Client: The target is an N-acetyltransferase domain-containing protein from the Patescibacteria group: MDISVRQMKDSDYEAVHHIDILTQKQYLGDEFDHLSEEKQEKHLVSRISEFLINVNTGFCFVAEDEGKIIGFLLAHETLPFHGKLYIRYVGLDPKYQGKGLGVLMCNELVKKAYENNIEQITALINLDNPQSLKLCEKVGFIIKDRKEAVLEL

The starting design is a 71-residue minibinder: SEKIEELVRALISLHRQYAQVRDAPGDLDEDLLSSSLIEMASTPAGVARAQSILRMRIYVKQQELDRAERQ

This is the structural model for those sequences.
């Protein structure tokens, strides 16, 4: 396995979208797999706008196995002030999970952050996503607890 | 919708402008950035000011997109 990490580019969208869909399906689980194609489509989230807006900002990466894109990381600055990045998404082809590849992509983000005088990188992680929590611990994030309050309207 | 598409296009342009000023302030694209921003970015202090202006413009435009998507 010969993994490299590089900055994302416009032509990567189809491969990134494919991995994104695979990871959304994995997260939704067996219940999702039994839905009709029409209902499956309604549960999946399109990220085309976020890709188009952020791909050329310099904080998005892909992981390649001999030229095949098998993972992505999408991050952006927390605006309007300088100094913070937010990791929006990290996705890995399920066949490539558990191999430290998320750490490789995060390390490239950290390098880019250092070059741009970024002082902090943050992410929000669902409690039922142990892969993301483990990735953050390996990279060196400090995990903080927060309560989410929701008012349905 | 047509409004959301316009906002996305504006954000794409603003992010490209900001990335150029951040990454290559000595090689700014006159077709992308205004002459006032290019002139401002001719000094290190002006580069920082141009970056701050562009970050604020992106922030405001992103708020507009977020509002439009909630409707």
């Amino acid at each position: 396995m010969d993994i490299s990490v590089r900055q994302m580019k416009d032509s990567d969208y189809e491969a990134v979208h494919h991995i994104d869909i695979l990871t959304q399906k994995q997260y939704l689980g067996d219940e999702f797999d039994h839905l009709s194609e029409e209902k499956q489509e309604k549960h999946l989230v399109s990220r085309i706008s976020e890709f188009l807006i952020n791909v050329n900002t310099g904080f998005c990466f892909v992981a390649e196995d001999e030229g095949k894109i098998i993972g992505f990381l999408l991050a952006h600055e927390t605006l309007p002030f300088h100094g913070k990045l937010y990791i929006r998404y990290v996705g890995l082809d399920p066949k490539y999970q558990g191999k430290g590849l998320g750490v490789l992509m995060c390390n490239e983000l950290v390098k880019k952050a250092y070059e741009n005088n970024i002082e902090q990188i943050t992410a929000l992680i669902n409690l039922d996503n142990p892969q993301s929590l483990k990735l953050c611990e390996k990279v060196g994030f400090i995990i903080k607890d927060r309560k989410e309050a929701v008012l349905e309207l | 919708s047509e409004k959301i598409e316009e906002l996305v296009r504006a954000l794409i342009s603003l992010h490209r402008q900001y990335a150029q000023v951040r990454d290559a302030p000595g090689d700014l694209d006159e077709d992308l950035l205004s002459s006032s921003l290019i002139e401002m970015a001719s000094t290190p202090a002006g580069v920082a000011r141009a970056q701050s202006i562009l970050r604020m413009r992106i922030y405001v435009k992103q708020q507009e997109l977020d509002r439009a998507e909630r409707q």

Where is the site?

Consultant: It spans the target's helical stretch from S49 to T57, the loop residues G58, F59 and L79 to H82, and Q7, D10, E77, K112 and N116. Every structure and outcome here is computed rather than measured, with each design judged at its predicted interface.

Client: True or false: the binder mutant with Y18N, R22S and Y59K binds less tightly than the starting design.

Consultant: True, it is predicted to bind less tightly. Positions 18 and 22 in helix 1 and 59 in helix 3 have no consistent target contacts to begin with, and the mutant cannot be placed reliably, so the cause is unclear. The starting design remains the current lead.

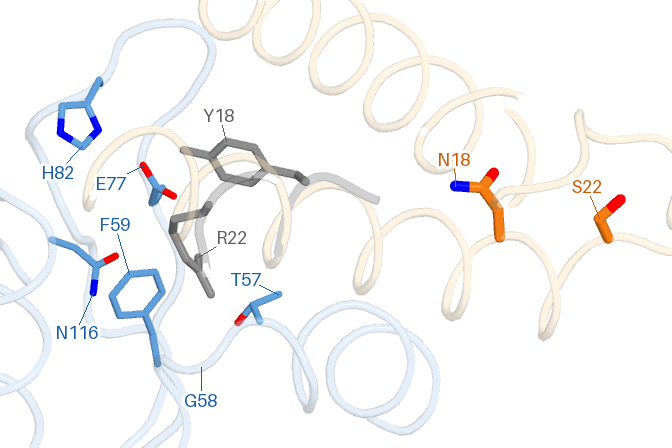
R22S and Y18N overlaid on the earlier pose near target T57, F59 and E77, with old side chains gray, new ones orange and target residues blue. These views use one predicted model apiece and draw its polar contacts as dashes; a bond that most other predictions lack is treated as absent in the text.

Client: How does binding shift, if at all, with I12K and R55H?

Consultant: The prediction shifts downward. Neither I12 in helix 1 nor R55 in helix 3 holds the target steadily, and the mutant's placement is too uncertain to explain the drop. Both mutations are discarded.

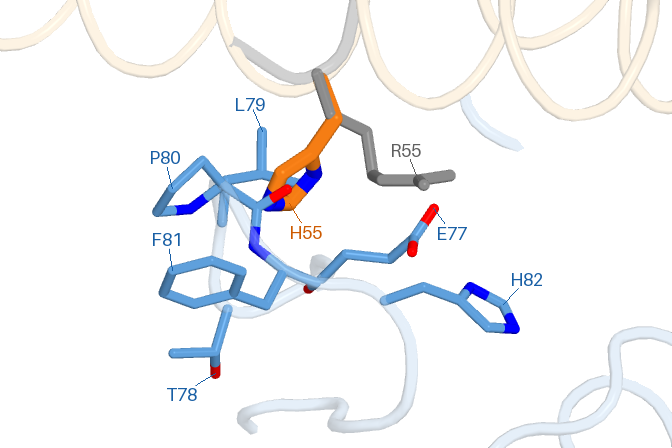
R55H overlaid on the earlier pose near target E77, L79 and H82.

Client: Would H15Y with Y18M outcompete the current lead?

Consultant: Yes, the predictions suggest it would. Neither helix 1 position had a stable contact. Now the binder shifts its pose, Y15 lies against target I53, N56 and T57, and M18 grazes E77. Binder R16 also gains a salt bridge to D10 and packs and hydrogen-bonds with N56. Tyrosine's broad ring and hydroxyl may suit this partly polar patch, though the mutations share the credit. Both are kept.

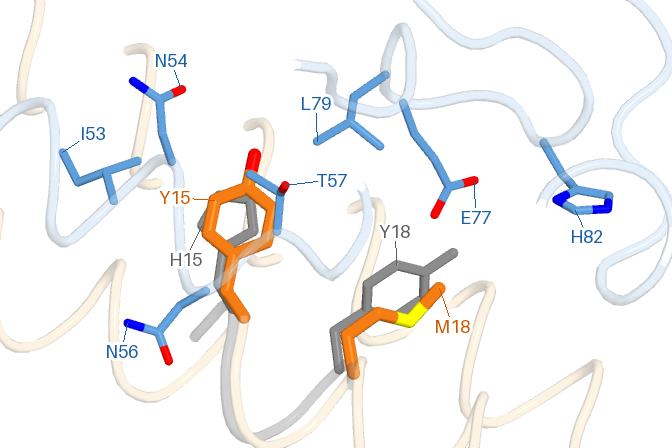
H15Y and Y18M near target I53, N56, T57 and E77.

Client: In which direction do A19R and Y59F push binding?

Consultant: Upward, as modelled. In helix 1, the long R19 reaches target G58, where alanine made no lasting contact. In helix 3, F59 rests on target L79 and P80 just as tyrosine did. The added reach may help, as may shedding a hydroxyl beside nonpolar residues. This mutant becomes the current lead.

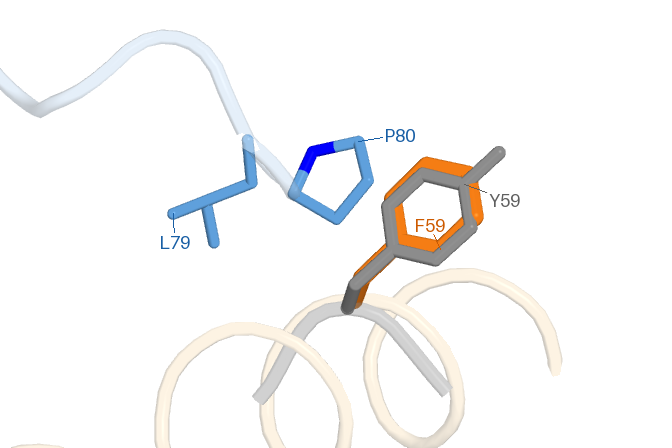
Y59F beside target L79 and P80.

Client: Can I order L11I, I12V and M18L together without worrying about losing binding?

Consultant: Yes, binding is predicted to improve. These helix 1 positions keep their partners: 11 meets target I53, 12 meets L52 and I53, and 18 only brushes E77. Binder R22 gains a hydrogen bond to N116 and loses a close approach to the like-charged K112. Subtle repacking may seat the helix better, and all three carry forward.

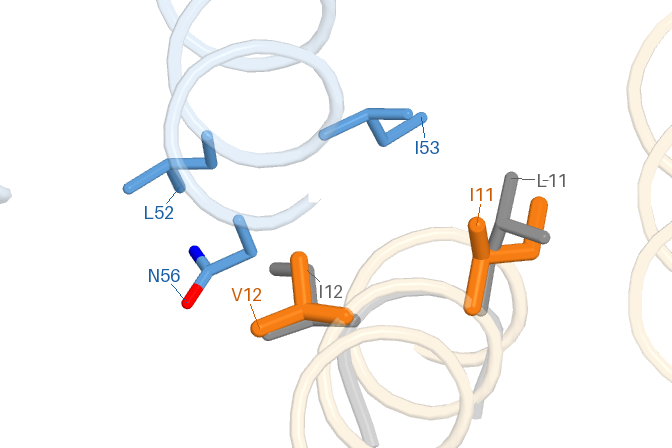
I12V and L11I near target L52, I53 and N56.

Client: True or false: R55W with L65K binds less tightly than the current lead.

Consultant: True, predicted binding is far weaker. In helix 3, R55 forms a salt bridge with target E77, hydrogen-bonds to H82 and packs against L79 and H82. Tryptophan merely leans on E77 and H82, and the lost polar bonds probably matter. K65 presses a charged side chain against nonpolar I53, which leucine hardly reached. Binder M56 also leaves P80, and binder E69 nears the like-charged E50. Neither mutation stays.

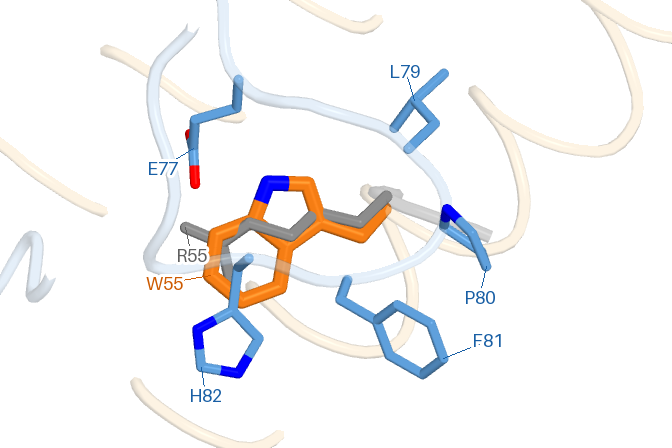
R55W near target E77, L79 and H82.

Client: How does binding shift with Y15Q and R22N?

Consultant: Sharply downward, in the prediction. Q15 keeps target T57 but loses I53 and N56. R22 hydrogen-bonds to the T57 backbone and N116, packs on target F59 and pairs with E77, whereas asparagine, probably too short, holds nothing consistently. Binder R16 also lets go of N56. The current lead stands.

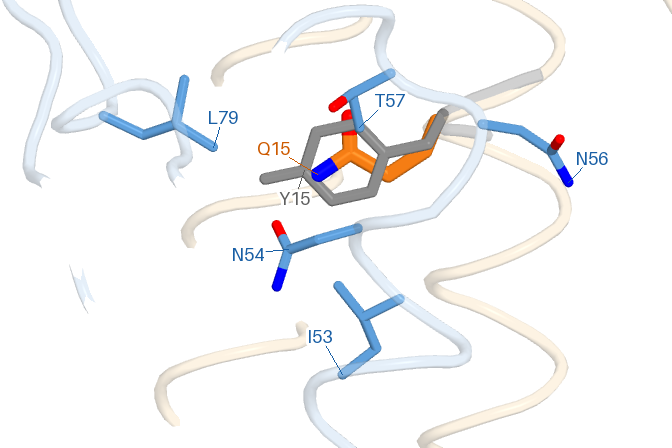
Y15Q near target I53, N56 and T57.

Client: Would R16Y with Q62Y outcompete the current lead?

Consultant: No, it is predicted to lose by a wide margin. R16 engages target D10 and N56, while Q62 in helix 3 only skims I53. The mutant has no dependable pose to inspect, but tyrosine cannot replace arginine's salt bridge, which is one possible cause. Both are dropped.

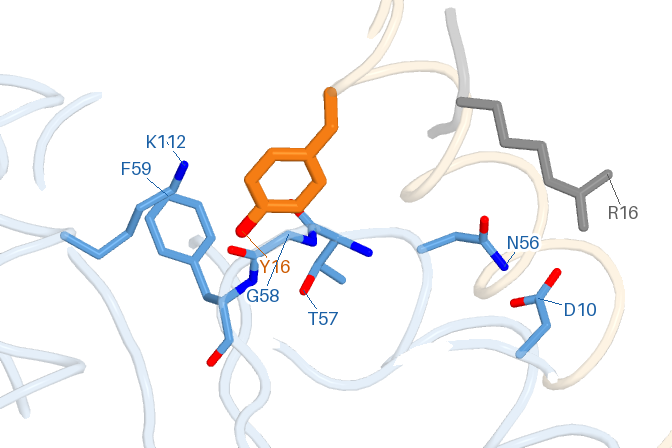
R16Y overlaid on the earlier pose near target D10 and N56.

Client: Which way do Y15I and E30Y push binding?

Consultant: Downward, as computed. I15 still touches target I53, N56 and T57, though perhaps less snugly than the ring. Position 30, in a loop, has no regular contact either way, and binder R22 moves close to positively charged K112. The contacts only partly explain the loss, and the current lead is unchanged.

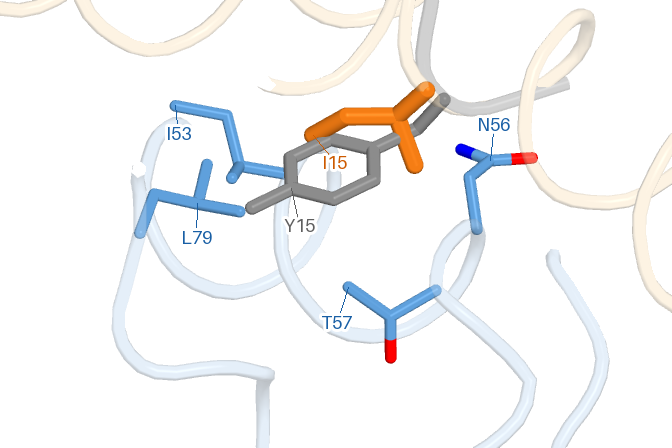
Y15I beside target I53, N56 and T57.

Client: Can I order D23E with E69K without losing binding?

Consultant: Yes, binding is expected to improve. In helix 1, the longer E23 preserves aspartate's salt bridge to target K112. In helix 3, E69 had no steady partner, but K69 pairs with target E50. Binder R19 also gains a hydrogen bond to Q7. Better charge matching is a plausible reason, and this pair joins the current lead.

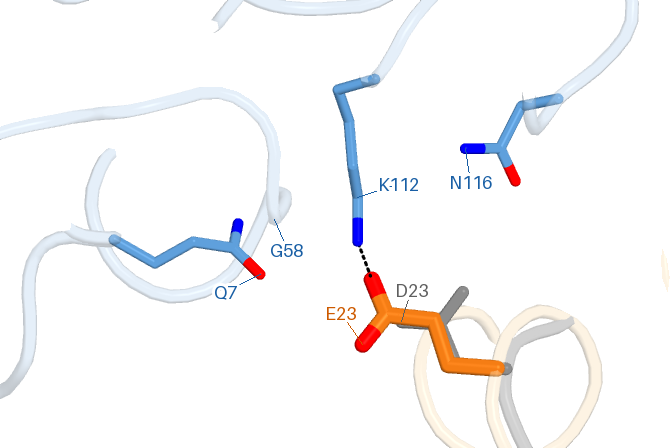
D23E near target K112, Q7 and N116.

Client: True or false: I11A with R22M binds less tightly than the current lead.

Consultant: True, and the predicted loss is large. A11 still meets target I53, with less surface to offer. M22 packs against target F59 and N116 but lacks arginine's hydrogen bonds to N116 and the T57 backbone, suggesting that packing alone may fall short there. Neither is kept.

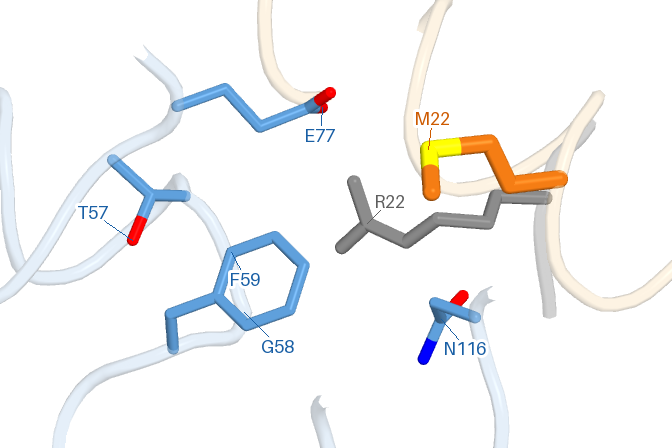
R22M near target T57, F59 and N116.

Client: How does binding shift with R22S and F59I?

Consultant: Steeply downward, as modelled. Serine gives up arginine's hydrogen bonds and scarcely reaches target N116. I59 still sits on L79 and P80, but binder M56 loses P80 and R19 approaches the like-charged K112. The short serine is a likely contributor, though isoleucine may cost something too. The current lead holds.

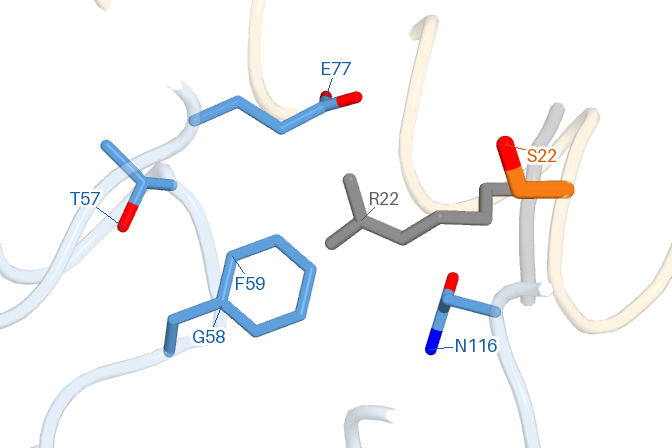
R22S near target T57, F59 and N116.

Client: Would E23V with F59Y outcompete the current lead?

Consultant: No, the predictions have it losing. Uncharged V23 forfeits the salt bridge to target K112, a plausible cost, while Y59 keeps L79 and P80. Binder R16 stops packing on N56 and R19 leaves G58, although V8 picks up L52. Both mutations are set aside.

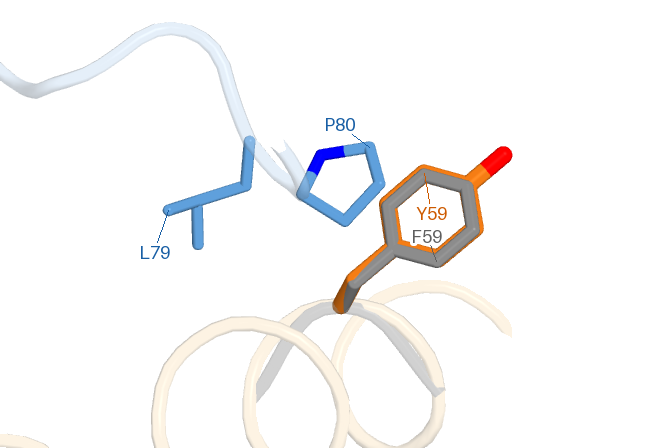
F59Y beside target L79 and P80.

Client: In which direction do R22W and R55H push binding?

Consultant: Downward, by prediction. W22 keeps a hydrogen bond to target N116 but trades T57 and F59 for N117 and the E115 backbone. H55 still packs on L79 and H82, but has a hydrogen bond in place of the E77 salt bridge and none to H82. Binder R16 also loses D10. The new contacts apparently don't make up for the old, so both arginines stay.

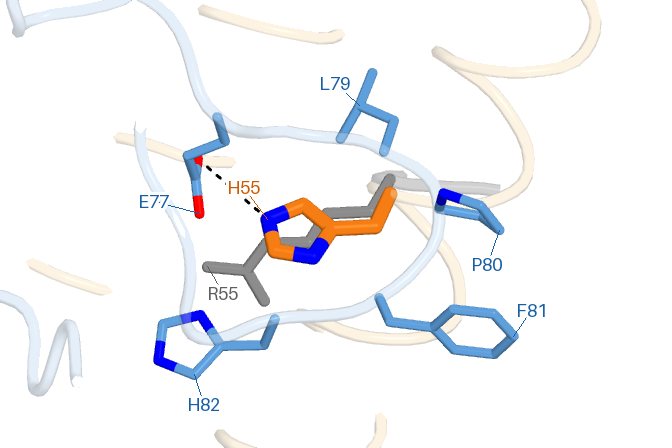
R55H near target E77, L79 and H82.

Client: Can I order V12Y, Y15H and R16Q together without losing binding?

Consultant: No, predicted binding drops heavily. These positions normally cover target L52, I53, N56, T57 and D10, and the mutant finds no reliable pose. Crowding at 12, a smaller ring at 15 and lost charge at 16 are all possible causes. None carries forward.

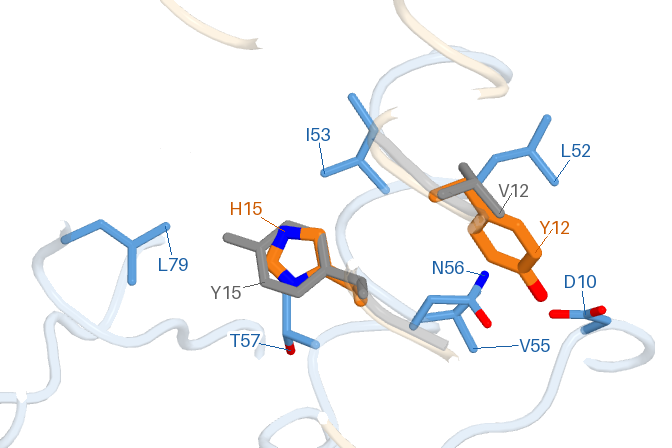
Y15H and V12Y overlaid on the earlier pose near target L52, I53, N56 and T57.

Client: True or false: Y15R with R19A binds less tightly than the current lead.

Consultant: True, far less tightly in the prediction. The mutations remove the ring lying on target I53, N56 and T57 and the arginine reaching Q7 and G58. With the mutant's pose uncertain, the blame cannot be divided. Both are rejected.

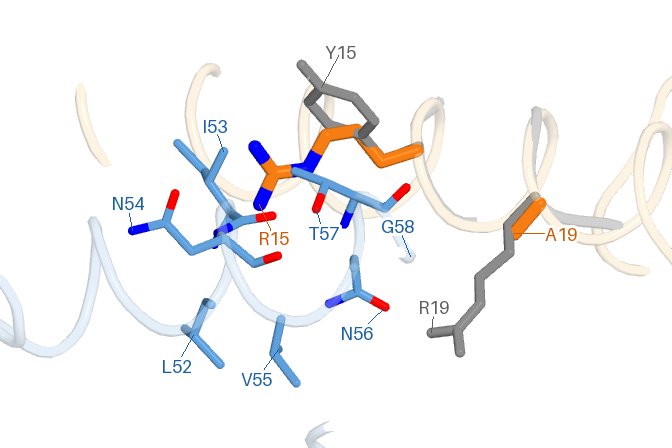
Y15R and R19A overlaid on the earlier pose near target I53, N56, T57 and G58.

Client: Which design is best overall?

Consultant: The one carrying L11I, I12V, H15Y, Y18L, A19R, D23E, Y59F and E69K. It has a confidently modelled interface and far better predicted binding than the start: SEKIEELVRAIVSLYRQLRQVREAPGDLDEDLLSSSLIEMASTPAGVARAQSILRMRIFVKQQELDRAKRQ

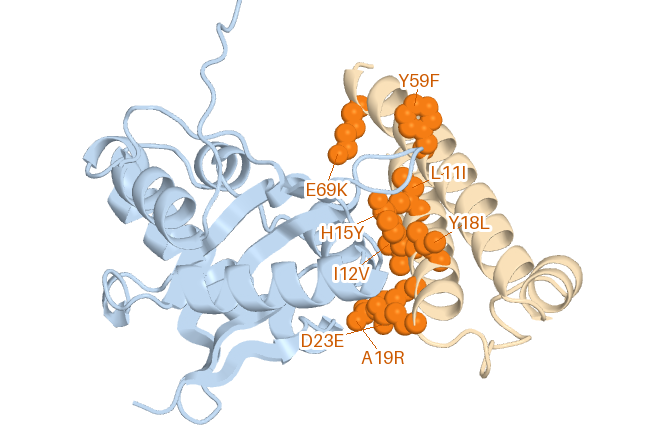
The final complex, with the target pale blue, the binder pale orange and side chains that differ from the start as orange spheres.

Client: What does this target want from a binder?

Consultant: The predictions favor two nonpolar patches supported by polar contacts. In binder helix 1, compact nonpolar V8, I11 and V12 gather around target I53, with Y15 spanning I53, N56 and T57. In helix 3, M56, I58 and F59 cover target L79 and P80.

Around these, they favor long, charged binder side chains: R16 for target D10 and N56, R19 for Q7 and G58, R22 for T57, F59 and N116, E23 for K112, R55 for E77 and H82, and K69 for E50.

They disfavor replacing Y15, shortening or neutralizing those arginines, losing the acid at 23, and bringing like charges near target K112 or E50. Since mutations always come in groups here, each single-position preference remains an inference.